# Mutating a nanobody against ComFB

The starting design is a 115-residue nanobody (VHH) that sits against a mostly helical surface of the competence protein ComFB, from the Terrabacteria group. All structures and binding outcomes here are computed, not measured.

Target sequence: MSGIKLINVTEEIVKGLVSFLLHGVEYQTFCHCEQCEMDVNAIVLNVLPARYVTSDETRDAVFKQMSTPEYLEEINKQIIRALHIVKQYPKHL

Starting nanobody: QLQLVESGGGLVQAGGSMRLSCAASRNTNFFENGWHRQAPGKQRELVAKIFIELTMYADSVKGRFTISRDNTKNTVYLQMNSLKVEDTAVYYCAATDTSTGKEYWGQGTQVTVSS

This is the structural model for those sequences.
Amino acid sequence: MSGIKLINVTEEIVKGLVSFLLHGVEYQTFCHCEQCEMDVNAIVLNVLPARYVTSDETRDAVFKQMSTPEYLEEINKQIIRALHIVKQYPKHL
Amino acid sequence: QLQLVESGGGLVQAGGSMRLSCAASRNTNFFENGWHRQAPGKQRELVAKIFIELTMYADSVKGRFTISRDNTKNTVYLQMNSLKVEDTAVYYCAATDTSTGKEYWGQGTQVTVSS
């Protein structure tokens, strides 16, 4: 129980990249509220395949395997698309 | 749960170089790692951050500072070149768990740049 955890590695990569990019200097004018960031995460994750694992060892291995420049570039394209969508339709005001 | 320890600070002459180290008590591969600094009487500011192999820098340090990571040693580095008096500050390393958003901070290391 306490040692078993269902982990979606795709979600971890995407949430990390979204946080990294949104809290960088390029996106200072984009809304940084929790709702807007989570909306970006959701839009991106809905177009990417999930990758579930159940151990820390497998999680580390899969994270390395998936963190290729090509895949990270694809995720970045999806993040830019999601930023446009959330900028047009913010759920907070 | 996660402990971060900075080292490598001290006194350096303007134009000189210094490397800071941030040792983590466990693997931070899934974390965003970063360096922040706080000069006397100023607010803490981001200096550099790294996630996977992606890096970002504050404009004031671009071209002079380099953040890097050694995953086999659970250590993040900040190489500081061409140091200026205005780089004088306490430097803190940080790690953010990307799955929970939880932030971990070191105790800080003083960097003093003399002219």

Numbering is sequential along each chain, with no antibody scheme. In the binder's CDR2, F51 lies against target G16, L17, F20 and F63, with I52 alongside on F63. Binder K49, L54 and M56 gather around target F20, joined by E32 from CDR1. Also in CDR1, F30 covers target R59, D60 and F63, while CDR3 reaches target K15 and G16.

Each step mutates the best design so far, called the incumbent, and is compared with it. Mutations always belong to the binder.

## Step 1: E32D/F51V/I52L

Binder E32 touches target F20, F51 contacts G16, L17, F20 and F63, and I52 meets F63, S67 and L72. The resulting nanobody is predicted to be a much looser binder than the incumbent. It has no reliable pose, but valine plausibly leaves much of the ring's space empty.

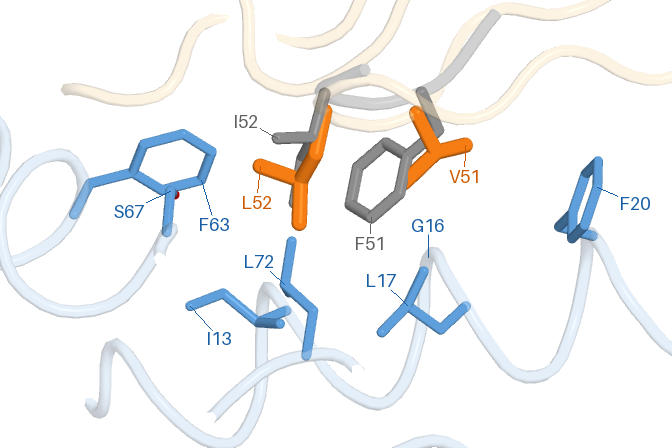
I52L and F51V near target L17, F20, F63 and L72, with old side chains in gray, new ones in orange and target residues in blue. In every panel, a dashed line is a polar contact in that particular model; the discussion ignores those that don't recur across predictions.

## Step 2: N27D/E32D/T55G

Binder N27 hydrogen-bonds to target D60, while E32 rests on F20 and T55 grazes it. The predicted effect on binding is unfavorable. The variant cannot be placed with confidence; one possible cost is the negative charge that N27D brings beside target D60.

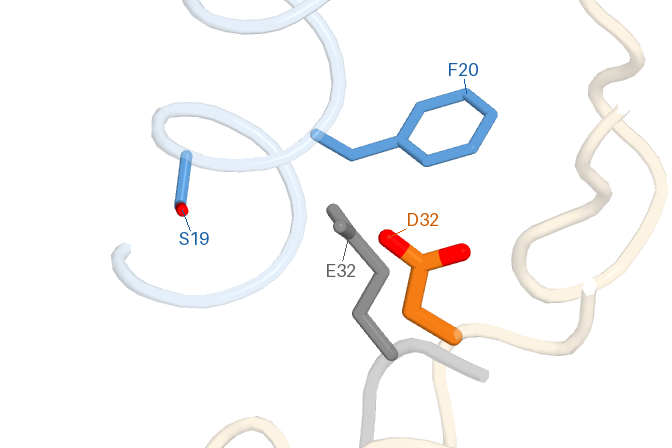
E32D beside target S19 and F20.

## Step 3: F30V/I50P/L54R

Binder F30 covers target R59, D60 and F63; L54 leans on F20, which I50 only brushes. The modelled grip loosens sharply, and no clear pose emerges. Losing a ring, constraining the backbone with proline and adding charge at a hydrophobic contact could each contribute.

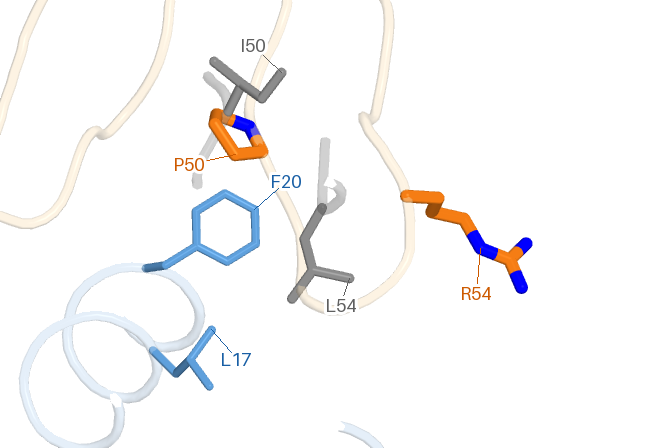
L54R and I50P near target L17 and F20.

## Step 4: N29P/E32L/I52E

Binder N29 skims target F63, E32 meets F20, and I52 contacts F63, S67 and L72. Under this variant, interaction is expected to be strongly disfavored. The new contacts are uncertain, though glutamate probably suits the nonpolar surface of target F63 and L72 poorly, and proline may distort CDR1.

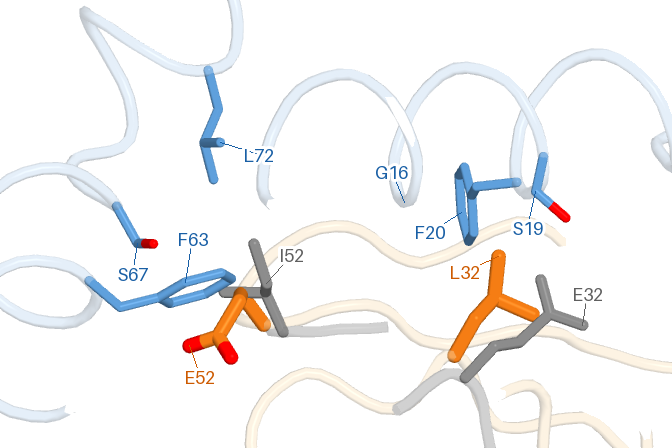
I52E and E32L with target F20, F63, S67 and L72.

## Step 5: F51A/S99T

Binder F51 spans target G16, L17, F20 and F63, and the backbone of S99 hydrogen-bonds to K15. In the prediction, the change hurts badly. There is no dependable pose to inspect. Since threonine can offer the same backbone bond, removal of the central ring is the likelier cause.

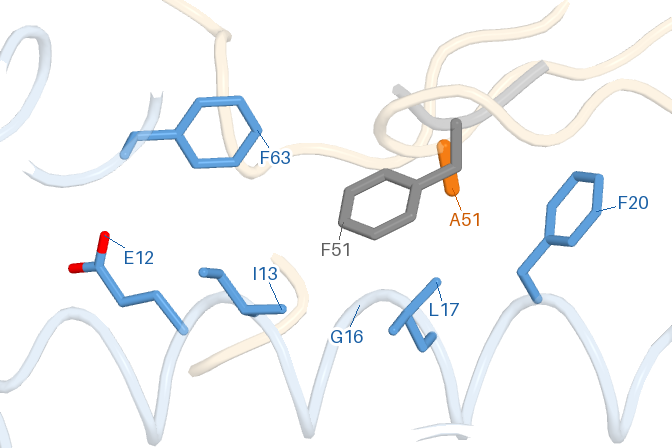
F51A among target G16, L17, F20 and F63.

## Step 6: F51I/L54W

Binder F51 and L54 both lie against target F20, with F51 also reaching G16, L17 and F63. The pair yields a much weaker predicted binder, without a settled pose. Isoleucine may be unable to imitate a flat ring, or tryptophan may crowd target F20.

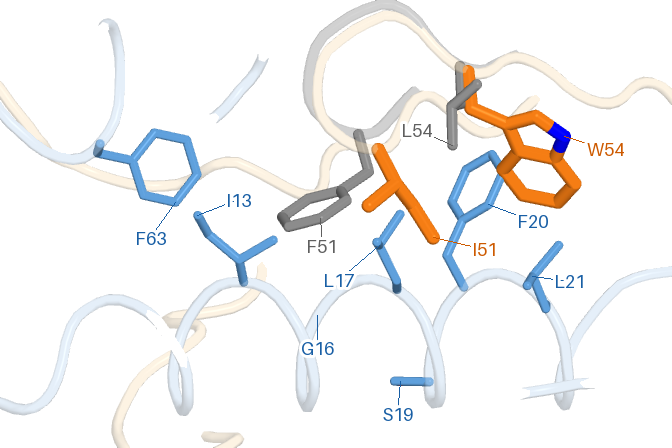
F51I and L54W laid onto the incumbent's pose, near target L17, F20, L21 and F63.

## Step 7: F30L/T55V

Binder F30 sits on target R59, D60 and F63, whereas T55 hardly reaches F20. The computed effect is strongly unfavorable. The variant's placement is unresolved, but this second loss with an aliphatic residue at position 30 suggests that hydrophobicity alone is insufficient there.

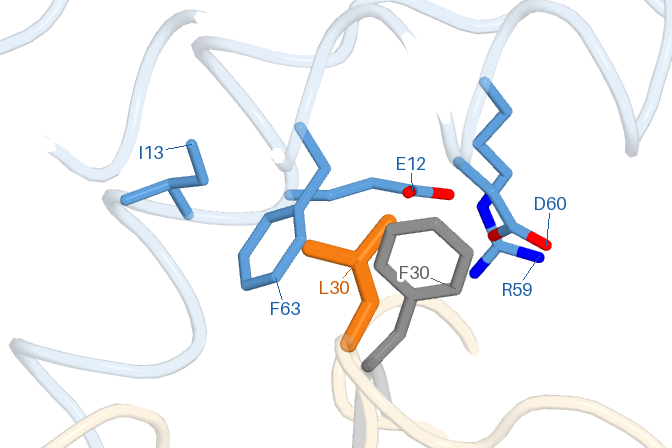
F30L beside target E12, R59, D60 and F63.

## Step 8: N29S/I52V/M56R

Binder N29 brushes target F63, I52 touches F63, S67 and L72, and M56 lies across F20, L21 and G24. The predicted grip loosens greatly, leaving no trustworthy pose. Arginine on methionine's nonpolar patch is a reasonable suspect, although it is not tested alone.

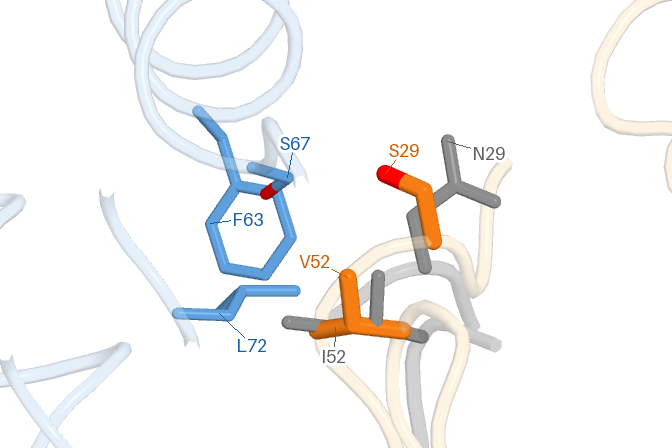
I52V and N29S near target F63, S67 and L72.

## Step 9: E32R/K49R/I50L

All three binder residues meet target F20, I50 only faintly, and K49 also hydrogen-bonds to the backbone of F20 and H23. Interaction is predicted to be heavily disfavored. No convincing pose results; perhaps two bulky positive groups cannot fit around F20 while preserving those bonds.

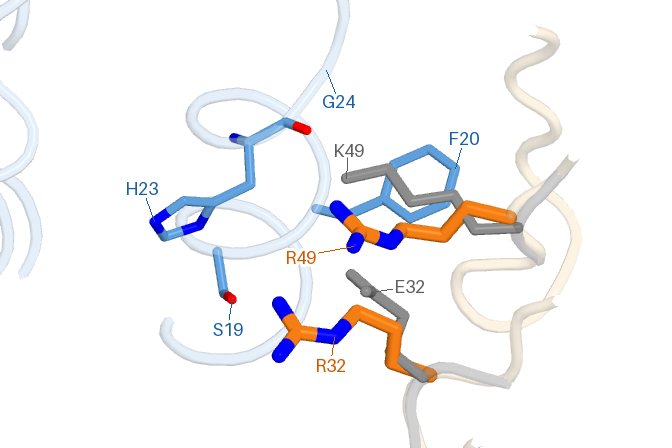
K49R and E32R laid onto the incumbent's pose, beside target S19, F20 and H23.

## Step 10: E32I/S99L

The starting design is still the incumbent, with its E32 against target F20 and its S99 backbone bonded to K15. The change seems to help predicted binding, and both mutations are carried forward.

Binder I32 contacts target G16 as well as F20, and L99 keeps the backbone bond while lying against E11 and E12. Target E12 also gains contact with binder F30 and, through its backbone, a hydrogen bond with T98. Broader packing along this helix probably explains the gain, though neither mutation can claim it alone.

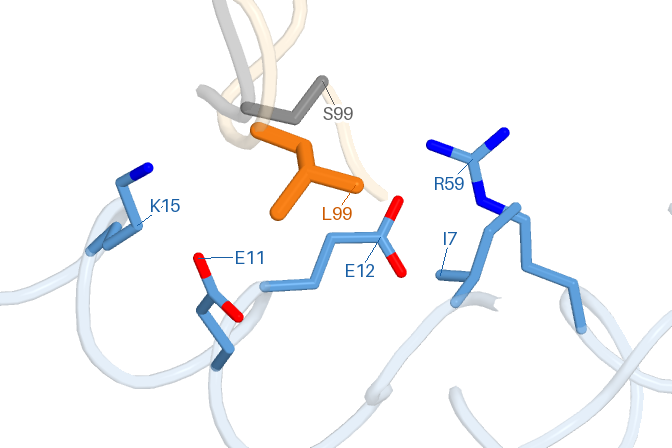
S99L near target I7, E11, E12 and K15.

## Step 11: N29R/T98A

In the new incumbent, binder N29 hydrogen-bonds to target D60, while T98 bonds to the E12 backbone and touches G16. The result is a tighter predicted binder, which becomes the incumbent.

Binder R29 lies against target D60 and F63 and forms a salt bridge with D60, despite the like charge of K64 nearby. A98 gives up threonine's bond and makes only glancing contact. Elsewhere, binder F30 picks up contact with target D60, and K49 a bond to the H23 backbone. These gains may together outweigh the lost bond.

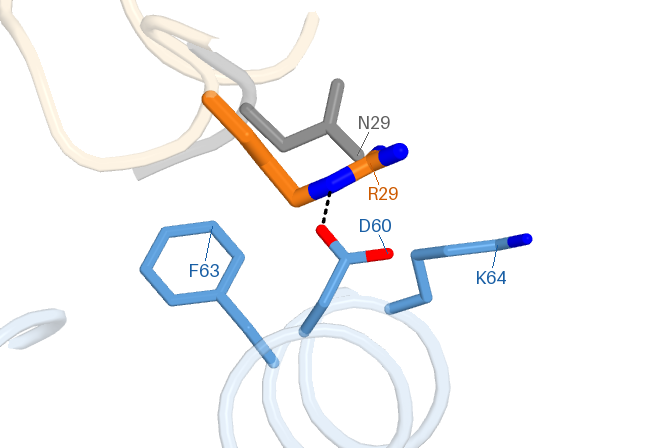
N29R beside target D60, F63 and K64.

## Step 12: F30Y/I52A

Binder F30 now contacts target E12, R59, D60 and F63, and I52 meets F63, S67 and L72. The prediction is essentially no effect, so the incumbent stays.

Y30 retains the ring's contacts except target D60, A52 scarcely reaches its neighbors, and binder K49 loses its bond to H23. Bulk at position 52 appears dispensable, unless tyrosine is compensating.

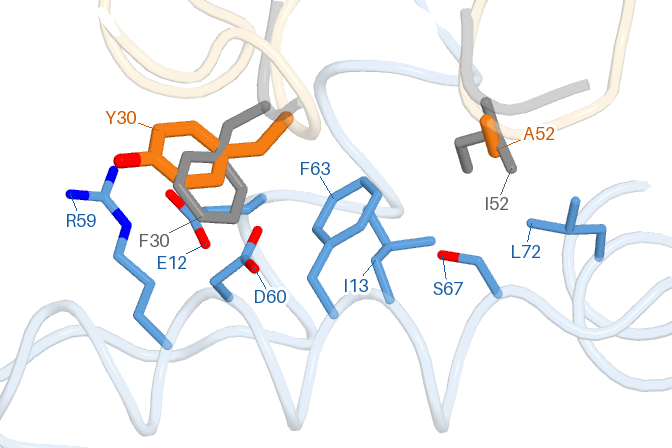
F30Y and I52A with target R59, D60, F63, S67 and L72.

## Step 13: F30D/K49S/L99E

Binder F30 covers target E12, R59, D60 and F63; K49 bonds to the F20 and H23 backbone; L99 touches I7, E11 and E12 and bonds to K15. The modelled grip loosens markedly.

D30 gains a salt bridge with target R59, but S49 loses lysine's hydrogen bonds, and E99 trades leucine's contacts for a like charge near target E12. The new ion pair apparently cannot repay those losses.

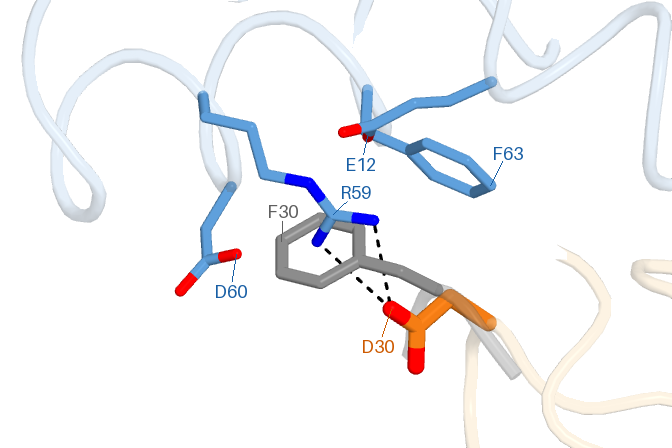
F30D near target E12, R59, D60 and F63.

## Step 14: R29E/A98T

Binder R29 pairs with target D60 close to K64, and A98 skims E12, K15 and G16. Under this variant, interaction is expected to be strongly disfavored.

E29 forms a salt bridge with target K64 instead, and T98 recovers its bond to the E12 backbone. However, binder F30 loses contact with target D60, and K49 loses its H23 bond. Since an earlier incumbent accommodates T98, the acid near D60 is the likelier problem.

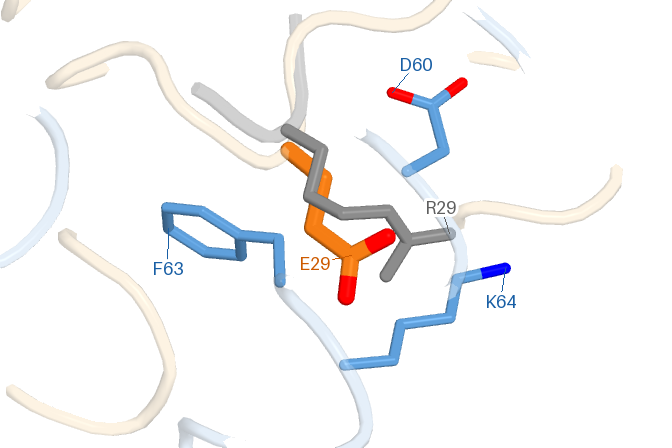
R29E beside target D60, F63 and K64.

## Step 15: K49Y/I52H

Binder K49 bonds to the backbone of target F20 and H23, while I52 rests on F63, S67 and L72. The change seems to hurt predicted binding severely, and the pose is uncertain. Tyrosine probably cannot reproduce the way lysine's flexible tip donates hydrogen bonds to backbone carbonyls; histidine may add its own cost.

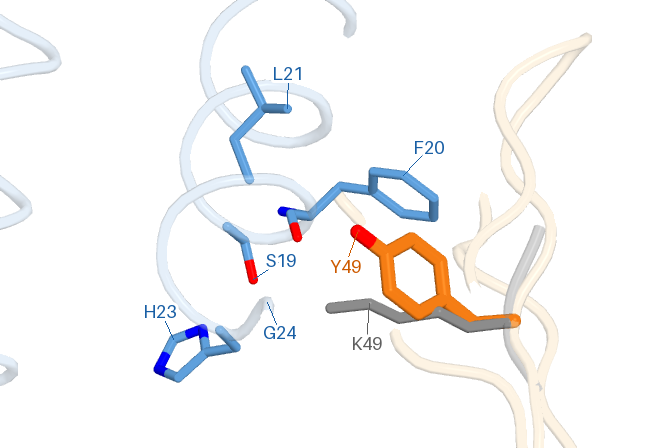
K49Y laid onto the incumbent's pose, near target F20, H23 and G24.

## Step 16: R29K/F51T

Binder R29 forms the salt bridge with target D60, and F51 nestles among G16, L17, F20 and F63. These mutations give a far looser predicted binder with no reliable placement. Lysine preserves the charge, so suspicion falls on F51T, in keeping with the other variants that lack this ring.

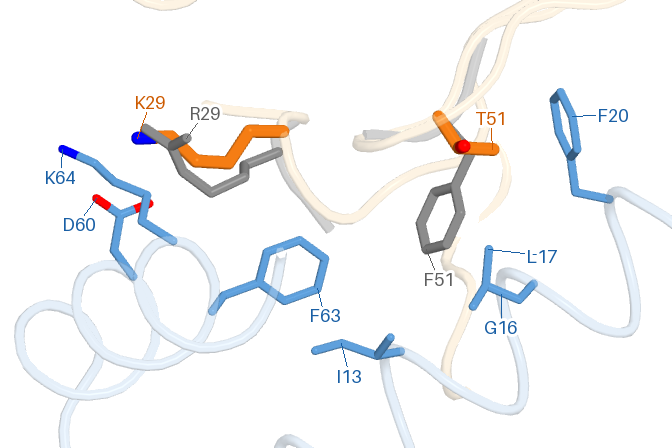
F51T and R29K laid onto the incumbent's pose, with target L17, F20, D60 and F63.

## Step 17: R29N/F30Y/A98S

Binder R29 and F30 share target D60 and F63, F30 also meets E12 and R59, and A98 grazes E12, K15 and G16. The computed effect is about neutral, and the incumbent is kept.

N29 hydrogen-bonds to target D60, Y30 preserves the ring's contacts, and S98 remains marginal. In this combination, a neutral partner for D60 seems able to stand in for the salt bridge.

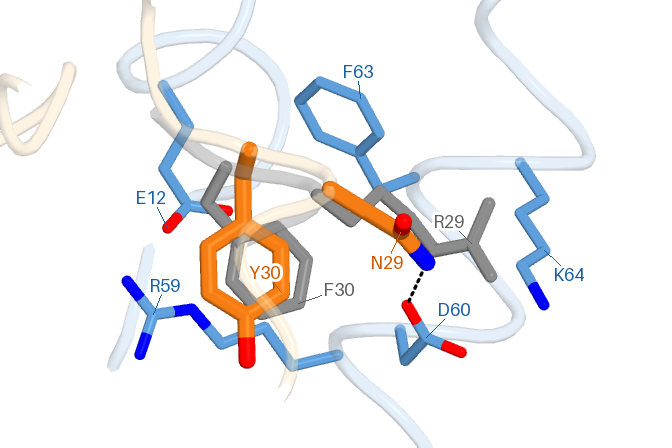
F30Y and R29N near target R59, D60, F63 and K64.

## Step 18: F30Y/I52V

Binder F30 lies on target E12, R59, D60 and F63, and I52 on F63, S67 and L72. The predicted grip neither tightens nor loosens appreciably, so neither mutation is kept.

Y30 loses contact with target D60 but hydrogen-bonds to R59, and V52 keeps isoleucine's partners. This tolerance suggests that the loss in step 8 owes more to M56R or N29S than to I52V.

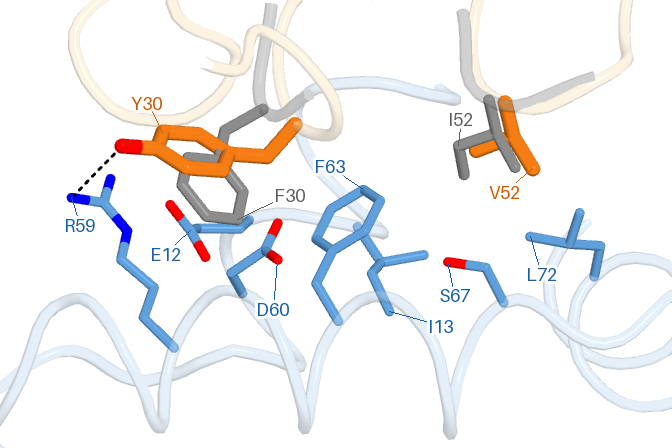
F30Y and I52V with target R59, F63, S67 and L72.

## Step 19: F30Y/N33M/D97G

Binder F30 touches target E12, R59, D60 and F63, while N33 and D97 have no persistent contact with ComFB. Under this variant, interaction is predicted to be favored, and it becomes the incumbent.

Y30 rests on target E12, R59 and F63 and hydrogen-bonds to both the side chain and backbone of D60. M33 and G97 still make no steady contact. The new bonds may help, but other F30Y combinations are neutral, so contacts do not fully explain the gain. An indirect effect on loop shape is possible.

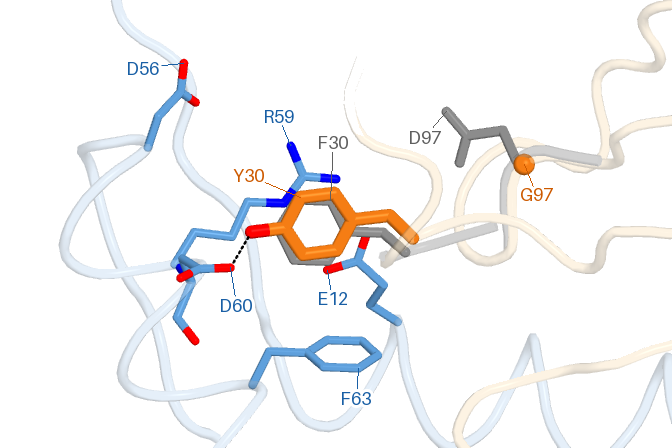
F30Y and D97G with target E12, D56, R59, D60 and F63.

## The resulting design

The best design overall carries N29R/F30Y/E32I/N33M/D97G/T98A/S99L, accumulated in steps 10, 11 and 19. It is predicted to bind far better than the starting nanobody, and its interface is modelled with confidence.

Final sequence: QLQLVESGGGLVQAGGSMRLSCAASRNTRYFIMGWHRQAPGKQRELVAKIFIELTMYADSVKGRFTISRDNTKNTVYLQMNSLKVEDTAVYYCAATGALTGKEYWGQGTQVTVSS

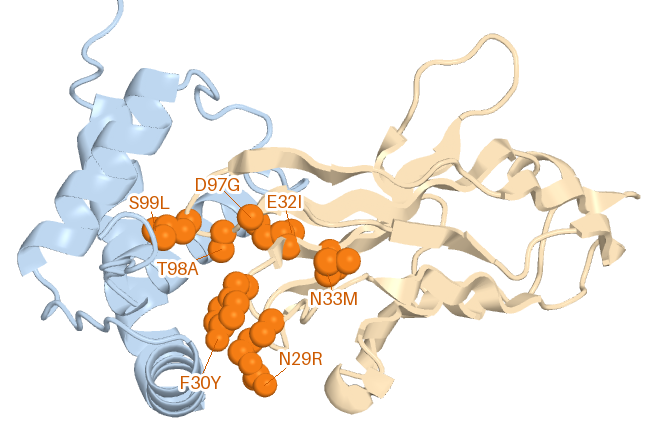
The whole final complex, with ComFB in pale blue, the nanobody in pale orange and side chains that differ from the start as orange spheres.

## What ComFB wants from a binder

The predictions favor an aromatic core against target F20 and F63, although every preference is inferred from mutations made in groups. Binder position 51 does best as phenylalanine, which spans both residues. Position 30 favors phenylalanine or tyrosine, the latter able to add hydrogen bonds to target R59 or D60. Around target F20, the favored arrangement is nonpolar I32, L54 and M56, with K49 bonding to the target backbone.

At the edges, the predictions favor a hydrogen-bond donor for target D60 at binder position 29, either arginine or asparagine, and leucine at 99 against target E11 and E12. Position 52 accepts isoleucine and, alongside Y30, valine or alanine, while position 98 can be small. M33 and G97 belong to the best combination without a clear interface role.

The changes to avoid are those that accompany large predicted losses: removing the ring at 30 or 51, replacing K49, putting proline at 29 or 50, charging the nonpolar contacts at 52, 54 or 56, and placing acids at 29, 30 or 99, near target D60 and E12. In these models, a new salt bridge is a poor trade when it comes with lost packing and lost hydrogen bonds to the target backbone.